Tuning an antibody Fv against a Pseudomonas PepSY domain protein

The target is a PepSY domain-containing protein from Pseudomonas, or possibly one domain of it.

Target sequence: MIEVKDAVKVAKAAANDFLGQEMALNDLMLEEVELDPDNNTWAITLGFNVPNPNKLQRIGAALSGEIFSRKYKTFIIDAQTGEFRSMKIREI

Starting Fv: VH: EVQLQESGPGLVKPSQSLSLTCTVTGYSITSGHNWNWLRQLPGNKLEWMGYINGDGKTKYNPSLKRRISITRDTSKNQFFLQLNSVTTEDTATYYCARGGGSKLLGYDYWGQGTSVTVSS VL: DIQMTQTTSSLSASLGDRVTISCRASQDIHKLLNWYQQKPDGTVKLLIYYASDLESGVPSRFSGSGSGTDYSLTISNLDQDDIATYFCQQALRRPYTFGGGTKLEIK

Predicted starting complex, target first:
């Protein structure tokens, strides 16, 4: 069984592999972990910032506080093998 | 350096609402981490109450879920606790704290705590 | 909920001593265990996260160990500044829960 610290590393690698190709993932951080004992999986929730696409709005957002949007993804990691299984768009 | 500071009234009457403010300096509450309220009840009983994360989503302790609300004002870099329908059993020292990030789920910055008494 | 137990509520020791504080979880918490120091004035700081990782700025005479359900905090070369109450906390599952604390006194 893999350690949760290793599951976090796998999730960060998956975030870069599947999301980092098309966007810069700024401030990639662990938000939560959860062990699902029925499926023997780690659910690793990571947060990251993406730049707002409107450059004028980014300047105005610095005055109003909206330069970046914070996004969250949950990565399902096999707790036995450490294999990345899936990425969820958002928890309910 | 990141600093958190609690503020609010120290005395609240039963059946009213408790309202506290955490003021954060040195880090934007929208940039990451989760922003927690905790309390210490008599007998050294520390209790996690809930958090608000960088995009404004909240998670609450189920024991408080019907009474608690955590909100924020991002322009002031503040987040707030509201606990409704308080009783004398809500008498505690209340803390705000930063969690998440590279410390896994450890609370790496705490406010100094504020004492709240619920009494007639 | 996961219950965290610190069976020793108070501990008395001498300057220079080595002390160990125990913490037990009601189920396997996979090293998602943190230690906090609460000074007499009520201020709290993180000492150890992930069972054994030392927080920045914490003296190396603090150490943590354990796995599964059993964890400990060791303080070597006890110093007057170590007068505090020490809490363990699990971070595996909401609601995150704390031990009852161990108060350390210097005789």

The site spans a helical stretch (V4, K5, V8, K12), an acidic strand from M29 to L35, further strand residues (W42, N49, R70, Y72) and nearby loops. Antibody residues carry H: for the heavy chain or L: for the light, and unprefixed residues are the target's. Numbering is sequential along each chain, with no antibody scheme applied. Every structure here is modelled, and every verdict on binding comes from a prediction, not a measurement.

Round 1 changes K to Y at position H:57, in CDR-H2, where the lysine lies against the similarly charged R90. Affinity is expected to stay about the same. The tyrosine rests on R90 and I92 and hydrogen bonds to the E91 backbone, but neither these contacts nor the removal of a like charge seems to matter much. The starting design remains the current lead.

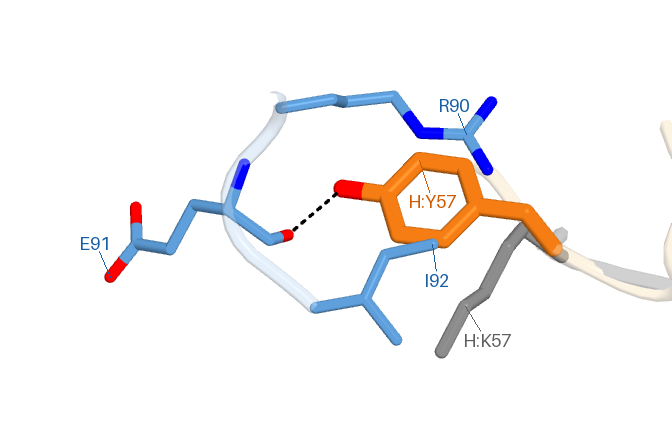
K to Y at H:57 beside R90, E91 and I92, with the old side chain gray, the new one orange and target residues blue. Each close-up shows one of several predicted models, with close polar atoms joined by dashes; the discussion ignores those that don't recur across predictions.

Round 2 combines Y to D at H:27, G to S at H:100 and Y to D at L:96. The old residues only graze M29, L30 and E32, respectively. No real change in affinity is expected, and the set is dropped. None of the replacements holds a steady contact. H:K59 gains a salt bridge to E32, perhaps offsetting the backbone hydrogen bonds lost by H:S31, H:G54 and H:G101.

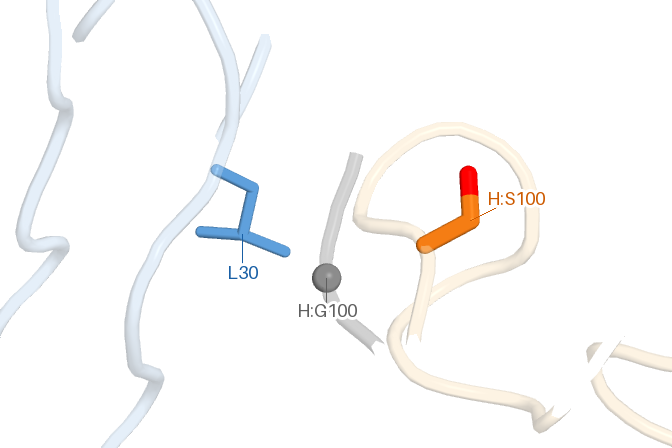
G to S at H:100, shown with L30.

Round 3 tries K to T at H:57, again replacing the lysine next to R90. Predicted affinity holds level, so the current lead stands. Threonine still touches R90, and with a small side chain doing as well as a large aromatic one, this position looks permissive.

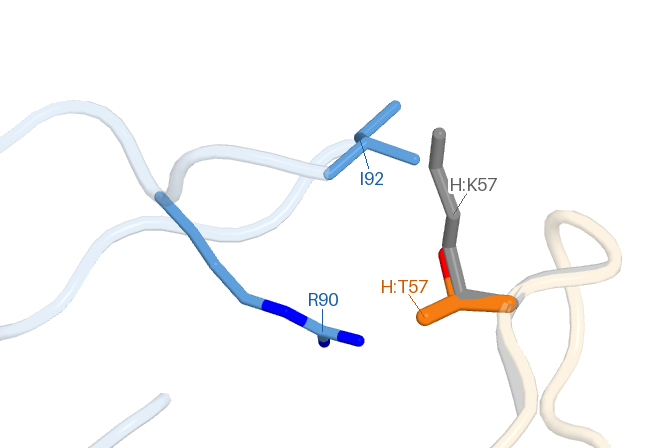
K to T at H:57, with R90 and I92.

Round 4 makes G to T at H:32, D to F at H:55 and K to E at H:57. The glycine brushes M29 and R70, the aspartate contacts Y72 and pairs with R90, and the lysine sits against R90. Together they are expected to reduce affinity and are discarded. H:T32 reaches D27, M29 and G47, H:F55 lies against R70, Y72 and R90, and H:E57 forms a salt bridge with R90. These plausible contacts do not explain the decline, and no single substitution can be blamed.

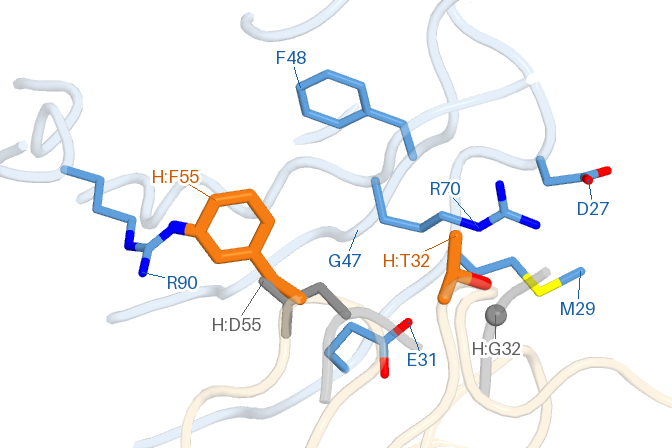
G to T at H:32 and D to F at H:55, among D27, M29, E31, G47, F48, R70 and R90.

Round 5 substitutes L to V at L:32, a CDR-L1 position touching V4 and V33. This is expected to enhance affinity, and it becomes the current lead. Valine keeps V33 and gives up V4, while H:L105 gains contact with L30. The shorter side chain may let the neighboring loops settle better against this hydrophobic patch.

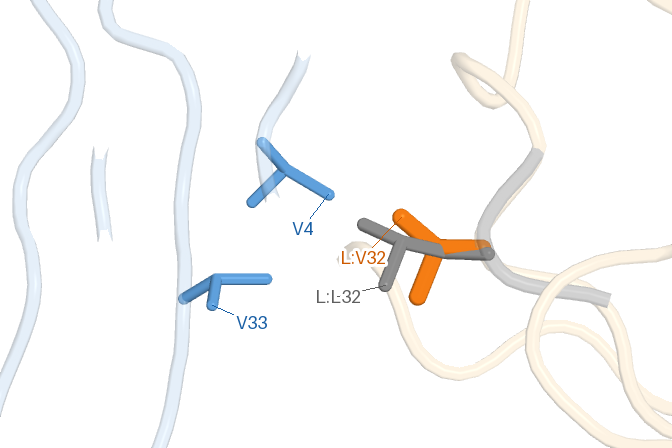
L to V at L:32, with V4 and V33.

Round 6 changes D to N at H:55. In the current lead, the aspartate touches Y72 but no longer pairs with R90. The swap is expected to enhance affinity and is carried forward. Asparagine contacts R70 and Y72 and hydrogen bonds to the R70 backbone. Its amide can donate a hydrogen bond where a carboxylate cannot, which probably suits this spot.

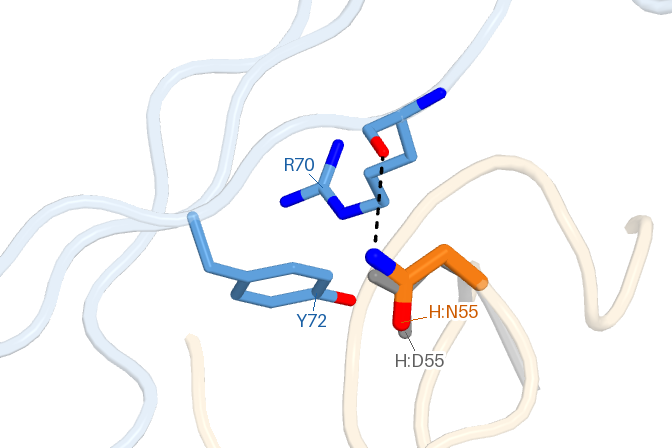
D to N at H:55, with R70 and Y72.

Round 7 is K to G at H:59, whose lysine has only glancing contact with E32 and I92. Expected affinity falls sharply, and the lysine stays. Glycine makes no lasting contact, H:Y51 loses its hold on E31, and H:S31 loses its backbone bond to N49. The lysine may supply useful charge near the acidic strand, or glycine may loosen the structure supporting CDR-H2.

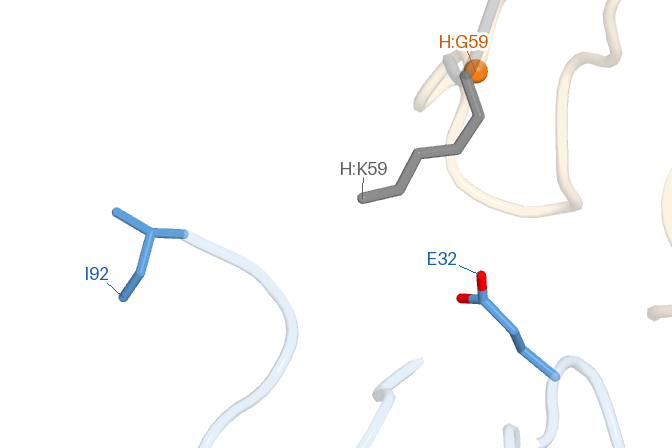
K to G at H:59, with E32 and I92.

Round 8 tests Y to R at H:51, where tyrosine lies against E31 and E32 and hydrogen bonds to them. The prediction is essentially unchanged affinity, so tyrosine is retained. Arginine forms a salt bridge with E31, and H:N34 gains a hydrogen bond to that glutamate. However, H:N53 loses its bond to E31 and L:R94 stops resting against E32, so it looks like an even trade.

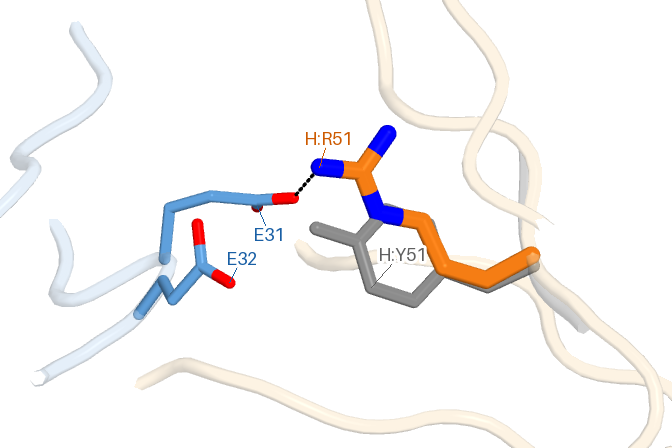
Y to R at H:51, with E31 and E32.

Round 9 brings S to Q at H:31, G to I at H:101 and Y to E at L:50. The serine's backbone bonds to N49 and R70, and the glycine's to the L30 backbone. The tyrosine bonds to E3 and covers V4 and K5. The combination is expected to reduce affinity greatly and is set aside. H:Q31 keeps only the R70 bond, and H:I101 hardly reaches L30. L:E50 still contacts V4 and K5 and bonds to the K5 backbone, but brings negative charge close to E3. H:Y51 and H:N53 also lose their bonds to E31. Repulsion and lost hydrogen bonds could both contribute.

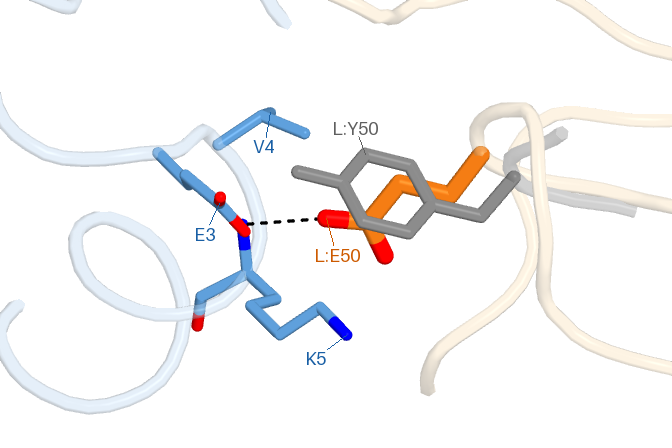
Y to E at L:50, with E3, V4 and K5.

Round 10 groups Y to K at H:51, G to E at H:54 and G to R at H:100. These positions previously engage E31 and E32, bond through the backbone to Y72, and skim L30, respectively. A steep drop in affinity is expected, leaving the current lead in place. The model cannot place this Fv reliably, so there are no new contacts to interpret. Large side chains replacing glycines may crowd the interface, but the substitutions cannot be separated.

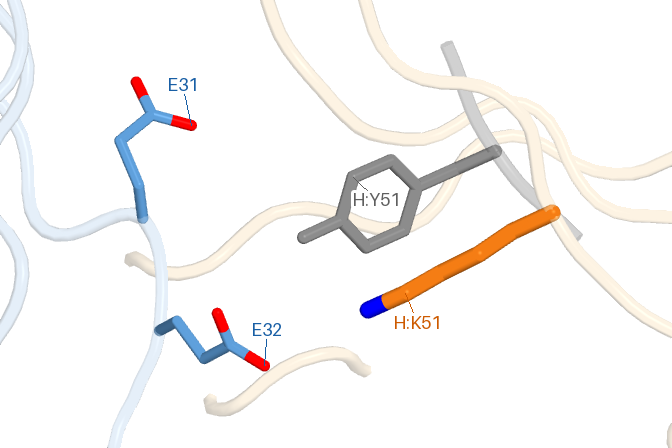
Y to K at H:51, with E31 and E32.

Round 11 swaps N to F at H:53, where asparagine hydrogen bonds to E31 and touches Y72. This is expected to reduce affinity and is not kept. The ring lies against E32, Y72 and I92. H:H33 gains a backbone bond to E31 and H:K59 pairs with E32, but H:Y51 lets go of E31 and H:S31 of N49. A nonpolar ring is probably a poor replacement for a hydrogen bond donor beside these glutamates.

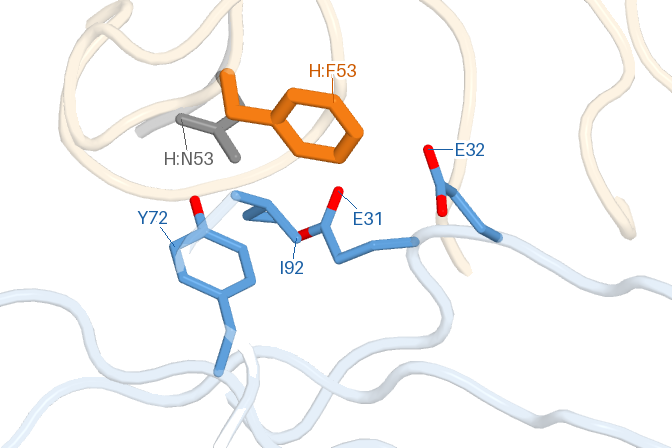
N to F at H:53, with E31, E32, Y72 and I92.

Round 12 applies Y to R at H:27, S to W at H:31 and N to D at H:55. The tyrosine grazes M29, the serine's backbone bonds to N49 and R70, and the asparagine engages R70 and Y72. Affinity is expected to be much reduced, so none is adopted. H:R27 pairs with D27, H:W31 rests on F68, and H:D55 touches Y72 and pairs with R90. The old hydrogen bonds at H:31 and H:55 disappear, as do those from H:Y51 and H:N53 to E31, although H:H33 gains one there. Undoing round 6 probably accounts for part of the loss.

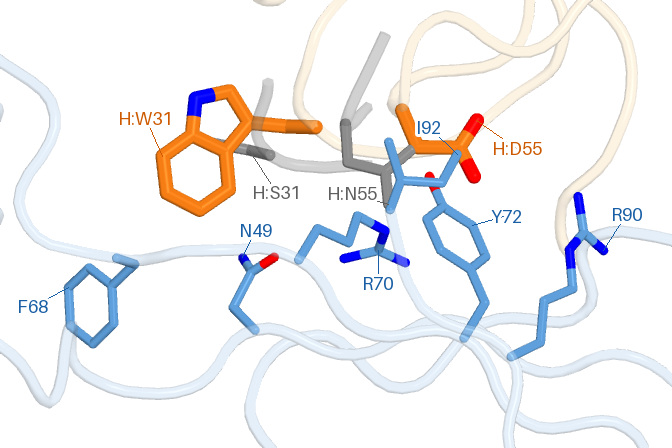
S to W at H:31 and N to D at H:55, among N49, F68, R70, Y72, R90 and I92.

Round 13 changes G to I at H:54, whose backbone hydrogen bonds to Y72. The expected result is a large reduction in affinity, and glycine stays. Isoleucine leans on R70 and the Y72 bond is gone. H:S31 loses its bond to R70, while L:R94 and L:Y96 lose contacts with E32. The loop may need glycine's small size or backbone freedom to seat properly.

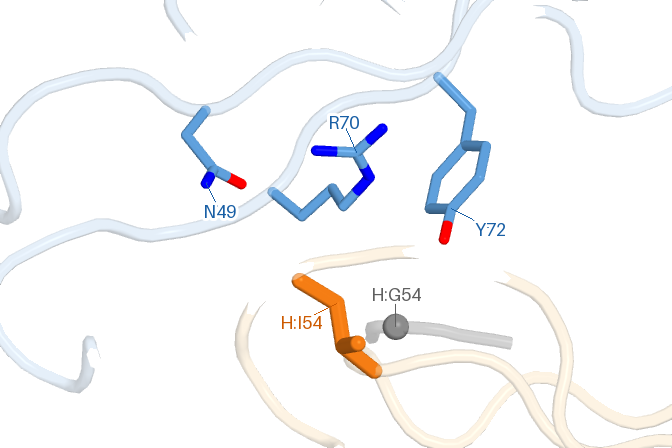
G to I at H:54, with N49, R70 and Y72.

Round 14 combines K to S at H:57 with two CDR-H3 substitutions, S to D at H:102 and L to N at H:104. The lysine just brushes I92, the serine has no stable partner, and the leucine contacts K5 and L30. The set is expected to enhance affinity and becomes the current lead. H:D102 forms a salt bridge and a backbone hydrogen bond with K12, while H:S57 has no steady contact and H:N104 only skims L30. L:K31, L:V32 and L:L92 gain contact with E3, W42 and E34, respectively, and L:Y50 loses its bond to E3. Reaching K12 is an attractive explanation, but no variant isolates it.

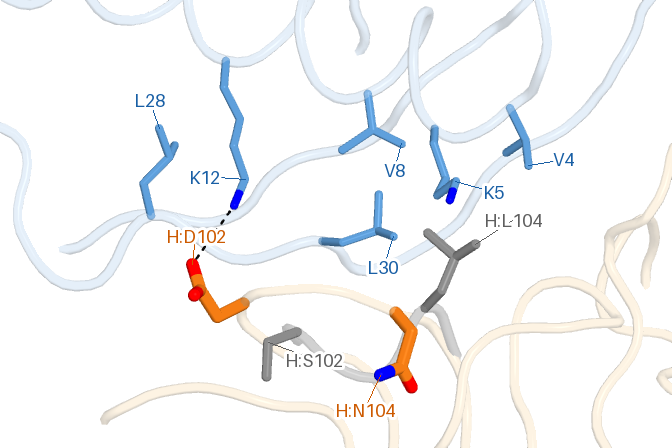
L to N at H:104 and S to D at H:102, with V4, K5, V8, K12, L28 and L30.

Round 15 tries G to R at H:54, the glycine whose backbone bonds to Y72. It is expected to reduce affinity severely and is rejected. No trustworthy bound arrangement emerges. As isoleucine also fares badly here, bulk or the loss of glycine's flexibility is a likelier cause than charge alone.

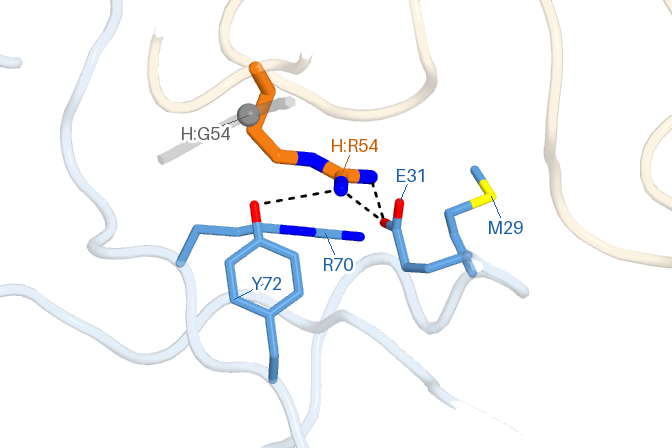
G to R at H:54, with M29, E31, R70 and Y72.

The best design overall is the round 14 lead, carrying L to V at L:32, D to N at H:55, K to S at H:57, S to D at H:102 and L to N at H:104. Its modelled interface is confident, and its expected affinity is far above that of the start.

Final Fv: VH: EVQLQESGPGLVKPSQSLSLTCTVTGYSITSGHNWNWLRQLPGNKLEWMGYINGNGSTKYNPSLKRRISITRDTSKNQFFLQLNSVTTEDTATYYCARGGGDKNLGYDYWGQGTSVTVSS VL: DIQMTQTTSSLSASLGDRVTISCRASQDIHKVLNWYQQKPDGTVKLLIYYASDLESGVPSRFSGSGSGTDYSLTISNLDQDDIATYFCQQALRRPYTFGGGTKLEIK

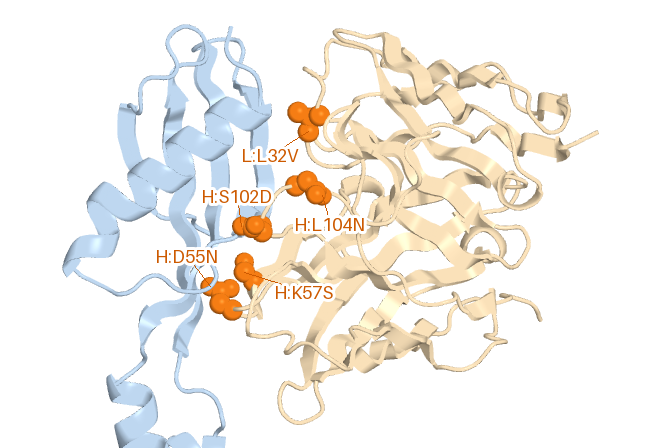
The whole final complex, with the target pale blue, the Fv pale orange and side chains that differ from the start as orange spheres.

For this target, the predictions favor hydrogen bond donors and positive charge around E31 and E32, supplied by H:N34, H:Y51, H:N53, L:R94 and L:Y96, with lysine retained nearby at H:59. Against R70 and Y72 they favor glycine at H:54 and a neutral amide at H:55. The backbone bonds from H:S31 to N49 and R70, and from H:G101 to L30, look worth preserving.

The hydrophobic surface around V4, L30, V33 and W42 suits a compact valine at L:32, flanked by H:L105, L:H30, L:Y50 and L:L92. On the helical side, the best model matches charges: L:D53 with K5, L:K31 with E3 and H:D102 with K12, though the last is tested only in combination.

The predictions argue against bulk at H:54, a nonpolar ring at H:53, glycine at H:59 and, less certainly, an acid facing E3. H:57 appears tolerant, and an added salt bridge is no sure gain when it displaces existing hydrogen bonds.